The binder covers a mostly helical surface near the N-terminus of a transcriptional regulator from Gammaproteobacteria, taking in the connecting loops and the edge of a helix from the far end of the chain. It is an antibody Fv, and each chain is numbered sequentially rather than by an antibody scheme. All structures and binding changes described here are computational predictions, not experimental observations.

Target sequence: MINKALRLIRQYHSVSIATLSAEFELSREQLIALESGQKPIDKKLLQKYSDKFDIPMSSLIMFSESIKNEGRISKKFRKLMASKVIDIAEWALERHEKKIQT

Starting design: VH: EVQLVQSGAEVKKPGASVKVSCKASGYTFNRYLMHWVRQAPGQGLEWIGGITPIFGETKYRQKFQGRVTMTADTSTSTVYMELSSLRSEDTAVYYCARQAGDDPYGYTDGYMDVWGQGTLVTVSS VL: DVQVTQSPSSLSASVGDRVTITCRSSQSLPSKYASYLYSWYLHKPGKAPQLLIYEASKRASGVPDRFSGSGSGTDFTLTISSLQPEDFATYYCMQSLGNPYTFGQGTKVEIK

Predicted structure:
Amino acid sequence: MINKALRLIRQYHSVSIATLSAEFELSREQLIALESGQKPIDKKLLQKYSDKFDIPMSSLIMFSESIKNEGRISKKFRKLMASKVIDIAEWALERHEKKIQT
Amino acid sequence: EVQLVQSGAEVKKPGASVKVSCKASGYTFNRYLMHWVRQAPGQGLEWIGGITPIFGETKYRQKFQGRVTMTADTSTSTVYMELSSLRSEDTAVYYCARQAGDDPYGYTDGYMDVWGQGTLVTVSS
Amino acid sequence: DVQVTQSPSSLSASVGDRVTITCRSSQSLPSKYASYLYSWYLHKPGKAPQLLIYEASKRASGVPDRFSGSGSGTDFTLTISSLQPEDFATYYCMQSLGNPYTFGQGTKVEIK
Repeated sequence: MINKALRLIRQYHSVSIATLSAEFELSREQLIALESGQKPIDKKLLQKYSDKFDIPMSSLIMFSESIKNEGRISKKFRKLMASKVIDIAEWALERHEKKIQT
Repeated sequence: EVQLVQSGAEVKKPGASVKVSCKASGYTFNRYLMHWVRQAPGQGLEWIGGITPIFGETKYRQKFQGRVTMTADTSTSTVYMELSSLRSEDTAVYYCARQAGDDPYGYTDGYMDVWGQGTLVTVSS
Repeated sequence: DVQVTQSPSSLSASVGDRVTITCRSSQSLPSKYASYLYSWYLHKPGKAPQLLIYEASKRASGVPDRFSGSGSGTDFTLTISSLQPEDFATYYCMQSLGNPYTFGQGTKVEIK
């Protein structure tokens, strides 16, 4: 679920697809396809997210694995992640459940 | 239809605070970023900041940092902007504006497509 | 901070005139997708601002075809091909590259 992790990180930081598209030199359609899981995310793109949001690539991968594990944030994950990414993950999981209700 | 309806005009004294509301309807509130923009008499449009309603995360223009607080109430689809320590130069019409771009991906576009009617805030001694 | 500067600050024109307003960004984004981040708004006293042009060149829904936008890099242009009575207003360009979003200082288009 790396695509969902990257989307949530972008949304958390209030960054539009339009802005990120211009900065990453990708069209909106390409970036939407990557964040939706329609196209694979390569290491180059992952590095761009890491640099843009100041989140280590290892933390991005661990966040993705936390989402993959039924959306629960493990104690081991929290110890390994920067607090910023943990806050995003917890907020996103709470908001995800509310989104289904709305 | 998509609408943003703001609270009524306010008259305040210097040093007071004001809280303006912006109620959204006709769209999924949590999927769009909301901005506040003001226009003082004889001046241009000035971006104040924005809020991501689903996360409650805010971005403020630096000149307002420390004086402005934006909040969102998802249960009423309403965004609030509070400006404290008011000065006469804060006299302006305050607008909320929705950033375009539909979910599931949120904020796909870089422009403001829907605007509230504006709220006049007058700060007079 | 990215600044956007409009030219002219004001102009006088007659109904039927062609009007051109320019917007220059202080910072170039070397991306062919930078146009996503530029838009134009019309603003009349006592009314909400109205989106005219998005993505530098696309007309918003309901905007007459006499309005057009163009540009790339740092230079963007709004053109009104034949000015109508309802077009006397103040026009703003906006960039949304990052924090802060910034508007140009505005261009007041007046009768005469």

At the outset, the heavy chain meets target R10, Q11, S14, W91 and R95, while the light chain lies along the target from A18 to R28. Both chains form salt bridges with target R28. Each mutant is made from, and compared with, the best design so far, called the parent sequence.

## Heavy-chain F55->R

Heavy-chain F55, in CDR-H2, rests against target R95. With arginine here, the mutant is predicted to bind more weakly than the parent sequence. No reliable pose emerges, but placing a positive charge beside a target arginine is a plausible cause. Phenylalanine stays.

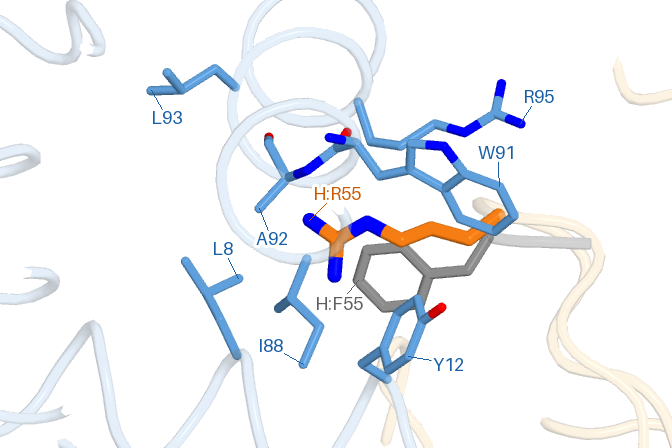
Heavy-chain F55->R laid onto the parent pose near target Y12, W91 and R95, with the old side chain gray, the new one orange and target residues blue. These views use one predicted model apiece and draw its polar contacts as dashes; only those that persist from model to model count as bonds in the text.

## Heavy-chain E57->T/P104->D

Heavy-chain E57, in CDR-H2, lies against target W91, and heavy-chain P104, in CDR-H3, grazes target R7, Q11 and K99. For this binder, the pair of replacements is predicted to help binding, and both are carried forward.

The threonine packs against target Y12 and hydrogen-bonds to its backbone, while the aspartate finds no lasting partner. Heavy-chain F55 leaves target R95. A short hydroxyl side chain may suit this stretch of backbone, although neither replacement is tested alone.

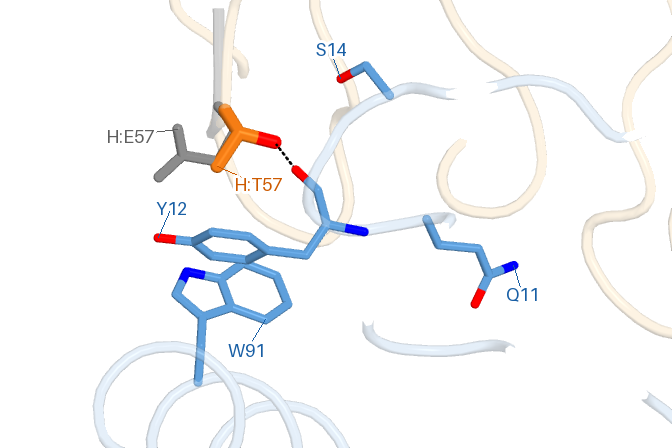
Heavy-chain E57->T with target Q11, Y12, S14 and W91.

## Heavy-chain P53->W

Heavy-chain P53 sits in CDR-H2 without consistently touching the target. In terms of predicted binding, tryptophan is a step backward from the parent sequence and is dropped.

It does not engage the target either, but contacts shift around it. Heavy-chain L33 and T52 lose target S14, heavy-chain F55 trades target Y12 for R95, and heavy-chain D104 gains a salt bridge with target K99. Proline probably holds the loop in a shape that positions its neighbors.

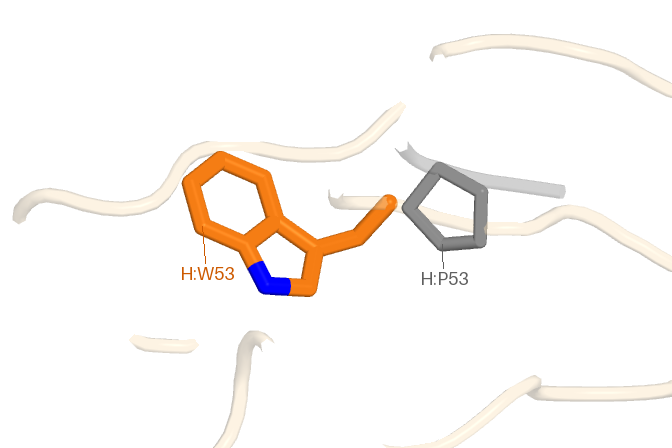
Heavy-chain P53->W, with no target residue near enough to draw.

## Heavy-chain G110->P/light-chain Y36->L

Heavy-chain G110, in CDR-H3, just reaches target A18. Light-chain Y36, in CDR-L1, covers target A18, S21, S27 and R28 and hydrogen-bonds to the R28 backbone. Together the replacements are expected to impair binding, so neither is kept.

Proline contacts target S16 and A18, and leucine retains only packing against target A18 and R28. Heavy-chain K59 loses target S14, and light-chain S96 loses its backbone hydrogen bond to target T19. This mutant alone cannot separate the two effects.

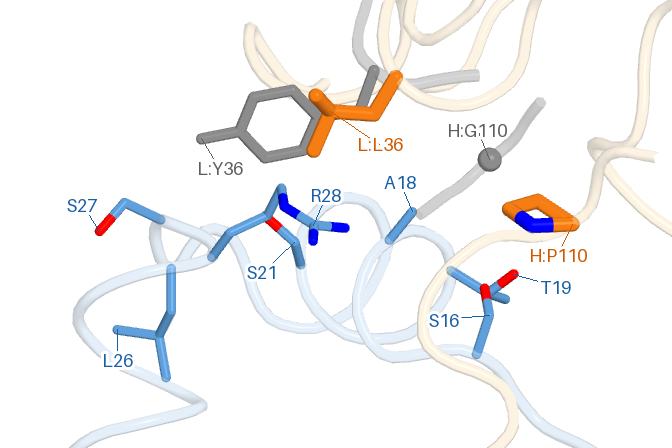
Heavy-chain G110->P/light-chain Y36->L with target S16, A18, S21 and R28.

## Light-chain Y36->L

Here the only change is to the tyrosine that spans target A18, S21, S27 and R28. The mutant is computed to bind about as strongly as the parent sequence, which stands.

Leucine touches only target A18, and light-chain Y33 moves from target A22 to S21. The tyrosine's hydrogen bond therefore seems dispensable. The previous loss points to heavy-chain G110->P, alone or in combination, perhaps because proline restricts the CDR-H3 backbone.

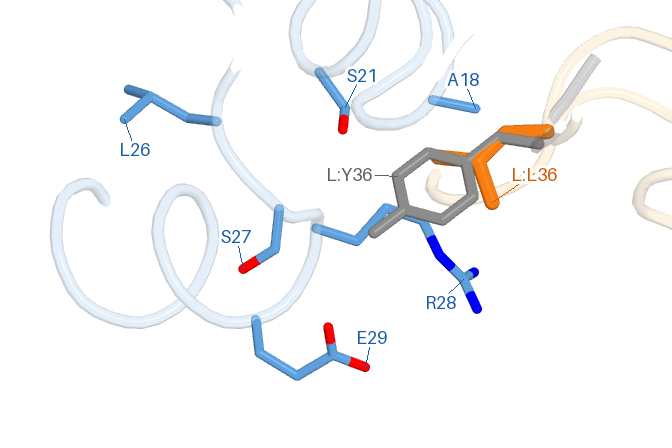
Light-chain Y36->L with target A18, S21, S27 and R28.

## Heavy-chain Q99->Y

Heavy-chain Q99, at the base of CDR-H3, makes only glancing contact with target S16. For this binder, tyrosine greatly hinders modelled binding and is rejected. There is no dependable pose to inspect, but the bulky ring may crowd the foot of the loop.

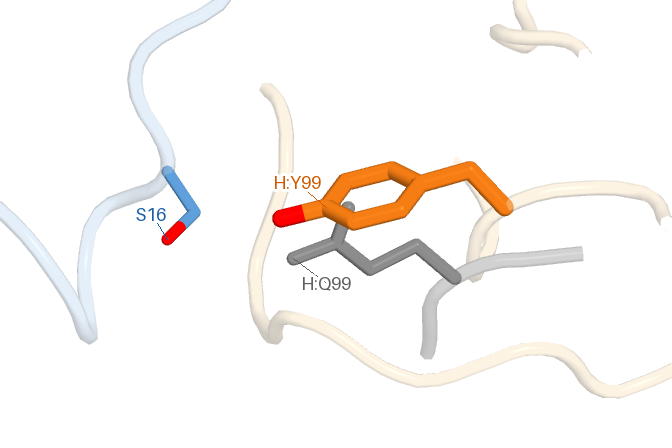
Heavy-chain Q99->Y beside target S16.

## Light-chain Y33->H/Y36->W

Light-chain Y33 lies across target A22, E25, L26 and S27, next to light-chain Y36 on target A18, S21, S27 and R28. In predicted binding, this double replacement is a large step backward, and both tyrosines stay. The mutant cannot be placed with confidence. Either the smaller, more polar histidine or the larger tryptophan could upset the fit of CDR-L1.

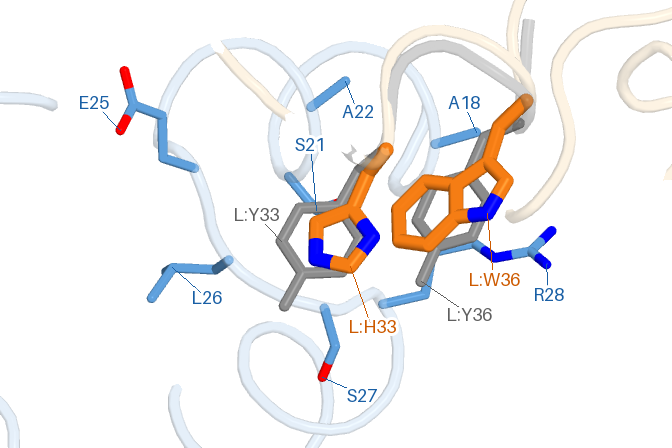
Light-chain Y33->H/Y36->W with target A18, A22, E25 and R28.

## Light-chain S31->T

Light-chain S31, in CDR-L1, touches target A22 and hydrogen-bonds to its backbone. Threonine is expected to make little difference to binding and is not adopted.

It keeps the packing without the hydrogen bond, while the backbone of heavy-chain Y105 gains a bond to target R7. The serine's bond may be worth little, or the changes may cancel.

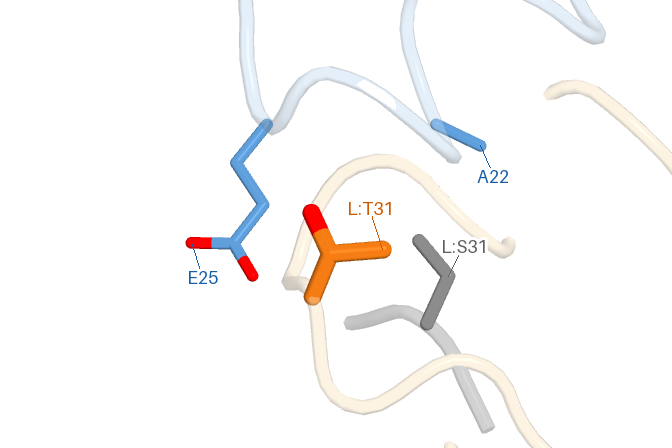
Light-chain S31->T with target A22 and E25.

## Heavy-chain G106->Q

Heavy-chain G106, in CDR-H3, brushes target R10 and Q11. The glutamine mutant is predicted to bind about as well as the parent sequence, so glycine remains. The new residue hydrogen-bonds to target Q11 through its own backbone, which suggests that the side chain is tolerated but adds little.

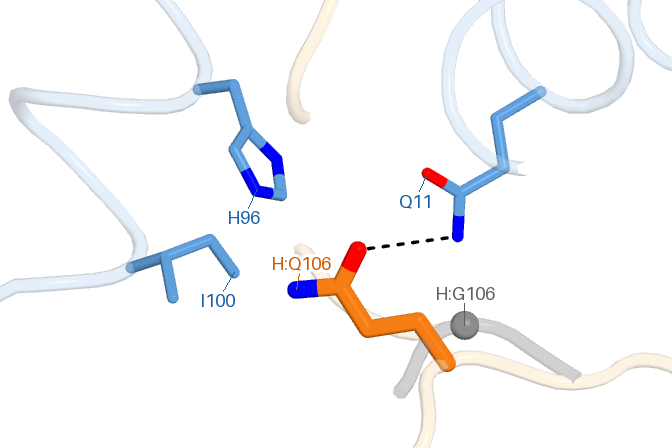
Heavy-chain G106->Q with target Q11, H96 and I100.

## Heavy-chain T52->Y

Heavy-chain T52, in CDR-H2, hydrogen-bonds to target S14. For this binder, tyrosine is computed to be roughly binding-neutral and is not retained.

It packs against target Q11 and hydrogen-bonds to it, while heavy-chain T57 takes over the bond to target S14. That handover may explain why so much added bulk has little effect.

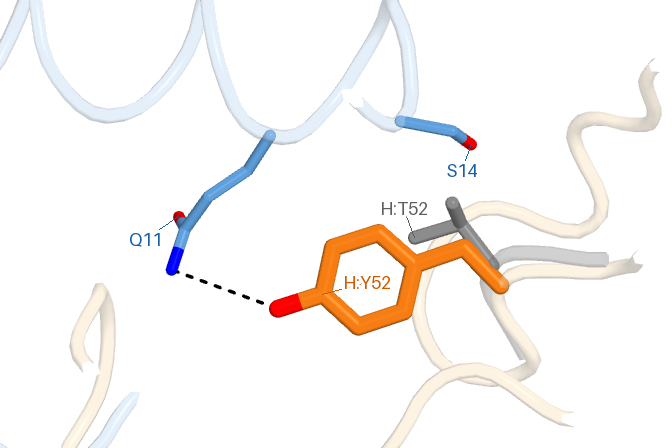
Heavy-chain T52->Y with target Q11 and S14.

## Heavy-chain R31->E

Heavy-chain R31, in CDR-H1, sits close to the like charges of target R7 and K99. In terms of predicted binding, reversing its charge is neither a gain nor a loss, and the parent sequence stands.

Glutamate forms a salt bridge with target R95 and a hydrogen bond to target Q11. Heavy-chain F55 also reaches target I88, and the heavy-chain D104 backbone bonds to target R7. These favorable-looking contacts do not explain the flat result.

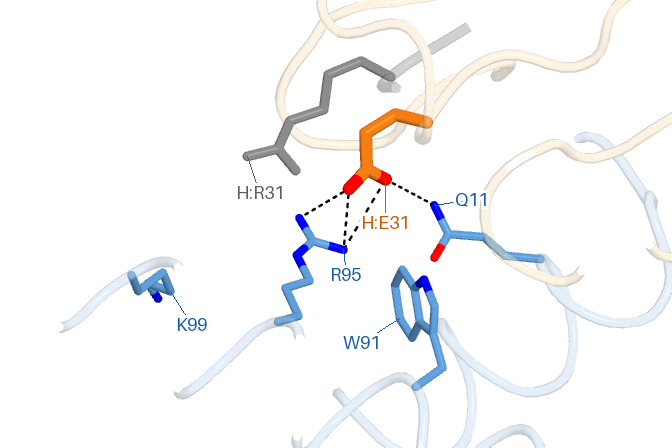
Heavy-chain R31->E with target Q11, W91, R95 and K99.

## Heavy-chain F55->K/Q99->Y

Heavy-chain F55 now nestles among target Q11, Y12 and W91, while heavy-chain Q99 skims target S16. The two replacements are expected to impair binding severely and are discarded.

No trustworthy pose results. The tyrosine is already very damaging alone, so the lysine's share is unknown, though a charge seems poorly suited to this aromatic patch.

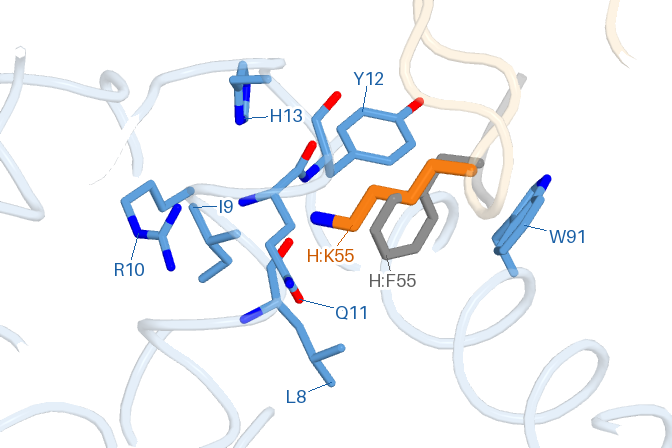
Heavy-chain F55->K laid onto the parent pose near target Q11, Y12 and W91.

## Heavy-chain Y107->R/light-chain P30->L

Heavy-chain Y107, in CDR-H3, leans on target I17 and I32, and light-chain P30, in CDR-L1, scarcely reaches target E25. This mutant is predicted to bind far more weakly than the parent sequence and is set aside.

Its pose is uncertain. A charge beside two isoleucines could be costly, as could losing a loop-stiffening proline, and the two cannot be separated here.

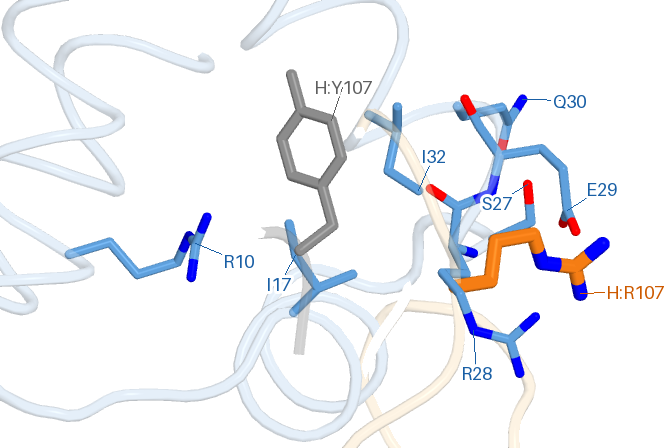
Heavy-chain Y107->R laid onto the parent pose near target R10, I17, R28 and I32.

## Heavy-chain Y107->F

This replacement removes only the hydroxyl from the ring that meets target I17 and I32. For this binder, it helps predicted binding and enters the parent sequence.

Phenylalanine lies against target Q11, and its backbone hydrogen-bonds to target R10 and to the backbone of target I17. Heavy-chain Y105 gains packing on target I17 and hydrogen bonds to target R7 and E35, while light-chain Y36 loses target S27. Removing the hydroxyl apparently lets CDR-H3 settle differently, with its backbone more engaged.

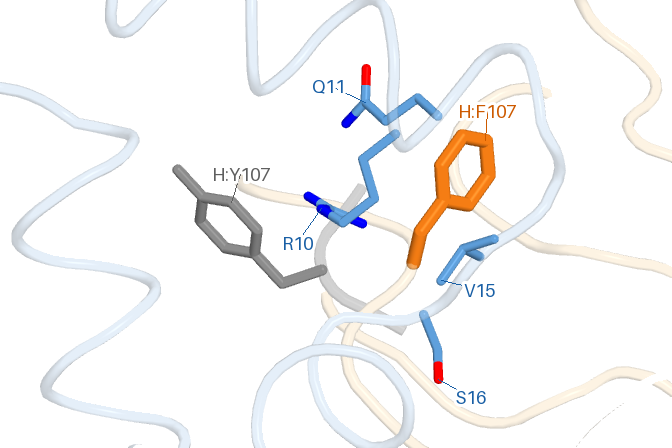
Heavy-chain Y107->F, with the old binder laid onto the new pose, near target R10, Q11, V15 and S16.

## Light-chain Y33->H/Y36->D

Light-chain Y33 still covers target A22, E25, L26 and S27, and light-chain Y36 touches target A18 and R28, bonding to the latter's backbone. In modelled binding, the pair is a step backward and is not kept.

Histidine preserves its predecessor's partners, but aspartate hardly reaches target R28. Light-chain L29 and L37 lose target A22, while light-chain P30 and S31 pick up target E23 and E25, respectively. Lost nonpolar packing is a likely cause, though neither replacement is isolated.

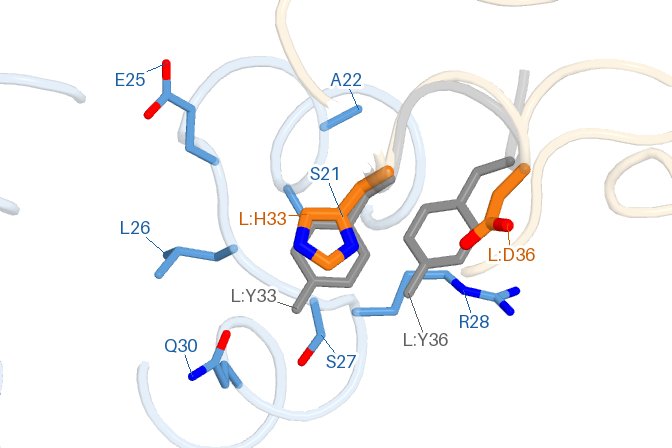
Light-chain Y33->H/Y36->D with target A22, E25, L26, S27 and R28.

## Light-chain Y36->W

Tryptophan alone now replaces the tyrosine on target A18 and R28. It is expected to impair binding sharply, and tyrosine stays.

No convincing pose is found. Since leucine is tolerated in an earlier parent sequence, the double ring is probably too large for this site. It may also be enough to explain the loss with light-chain Y33->H/Y36->W.

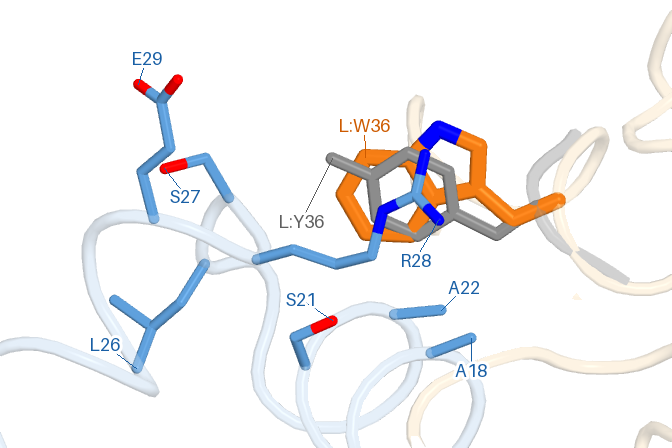
Light-chain Y36->W with target A18, S21, S27 and R28.

## Light-chain Y33->I

Isoleucine replaces the ring that spreads over target A22, E25, L26 and S27. The mutant is computed to bind far more weakly than the parent sequence and is dropped.

Its contacts cannot be assigned reliably. Histidine can reach the same partners as tyrosine, so this target loop may need a flat ring that a branched aliphatic side chain cannot mimic.

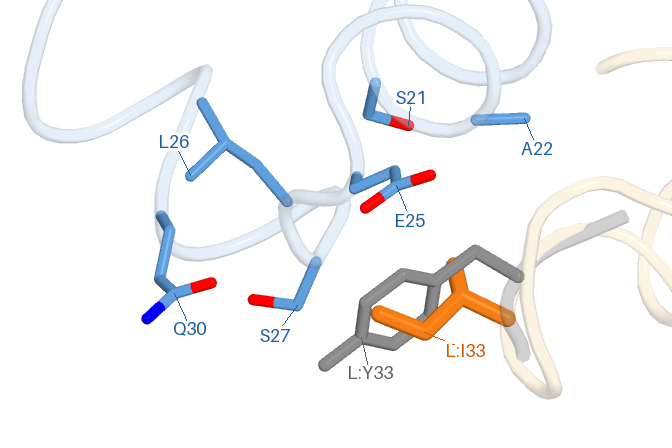
Light-chain Y33->I with target A22, E25, L26 and S27.

## Light-chain N99->Y

Light-chain N99, in CDR-L3, has no persistent contact with the target. For this binder, tyrosine is predicted to help binding and is carried forward.

It packs against target S14 and hydrogen-bonds to its backbone, while heavy-chain K59 gives up a bond to the backbone of target H13. The longer side chain probably bridges a gap that asparagine cannot.

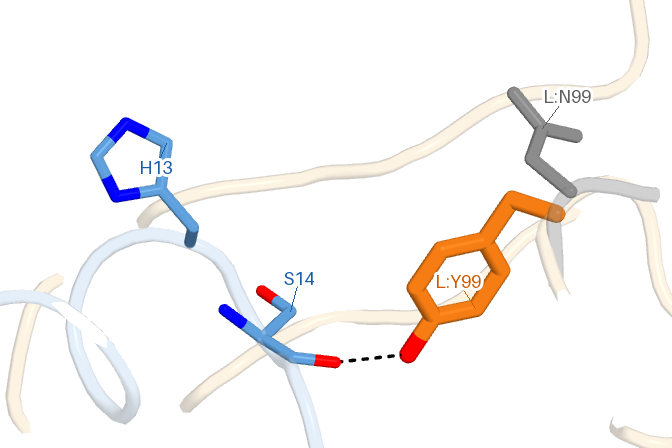
Light-chain N99->Y with target H13 and S14.

## The resulting design

The best design combines heavy-chain E57->T/P104->D/Y107->F with light-chain N99->Y. It is predicted to bind far better than the starting design, and its interface is modelled with confidence.

Final design: VH: EVQLVQSGAEVKKPGASVKVSCKASGYTFNRYLMHWVRQAPGQGLEWIGGITPIFGTTKYRQKFQGRVTMTADTSTSTVYMELSSLRSEDTAVYYCARQAGDDDYGFTDGYMDVWGQGTLVTVSS VL: DVQVTQSPSSLSASVGDRVTITCRSSQSLPSKYASYLYSWYLHKPGKAPQLLIYEASKRASGVPDRFSGSGSGTDFTLTISSLQPEDFATYYCMQSLGYPYTFGQGTKVEIK

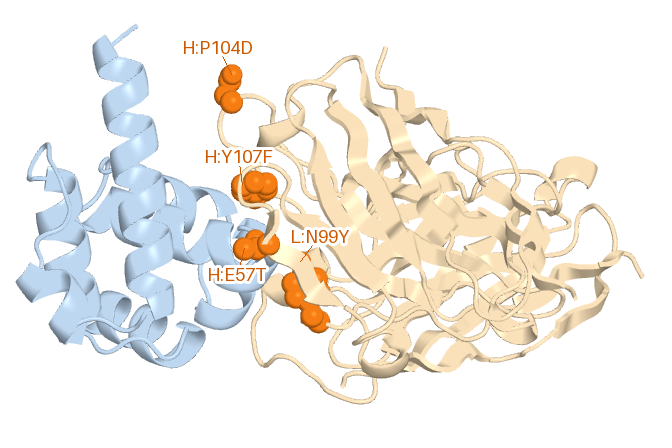
The whole final complex, with the target pale blue, the binder pale orange and side chains that differ from the start as orange spheres.

## What this target wants

The predictions favor uncharged packing combined with hydrogen bonds to the target backbone. In CDR-H2, that means heavy-chain F55 against target Q11, Y12 and W91, and heavy-chain T57 bonding to target Y12, although T57 is only assessed together with heavy-chain D104. In CDR-H3, phenylalanine is preferred to tyrosine at heavy-chain 107. The backbones of heavy-chain F107 and T108 pair with target I17 and A18, and heavy-chain Y105 covers target R7, I17 and I32.

On the light chain, the predictions favor a flat ring at position 33, tyrosine or leucine at 36, and a tyrosine at 99 that reaches target S14. Heavy-chain D109 and light-chain E55 form salt bridges with target R28, but their worth is untested, and an added salt bridge from heavy-chain 31 brings no computed gain.

The replacements to avoid are arginine at heavy-chain 55, bulky rings at heavy-chain 53 and 99, isoleucine at light-chain 33, tryptophan at light-chain 36 and probably proline at heavy-chain 110. Several of these positions hardly touch the target, so preserving loop shape appears to matter alongside direct contact.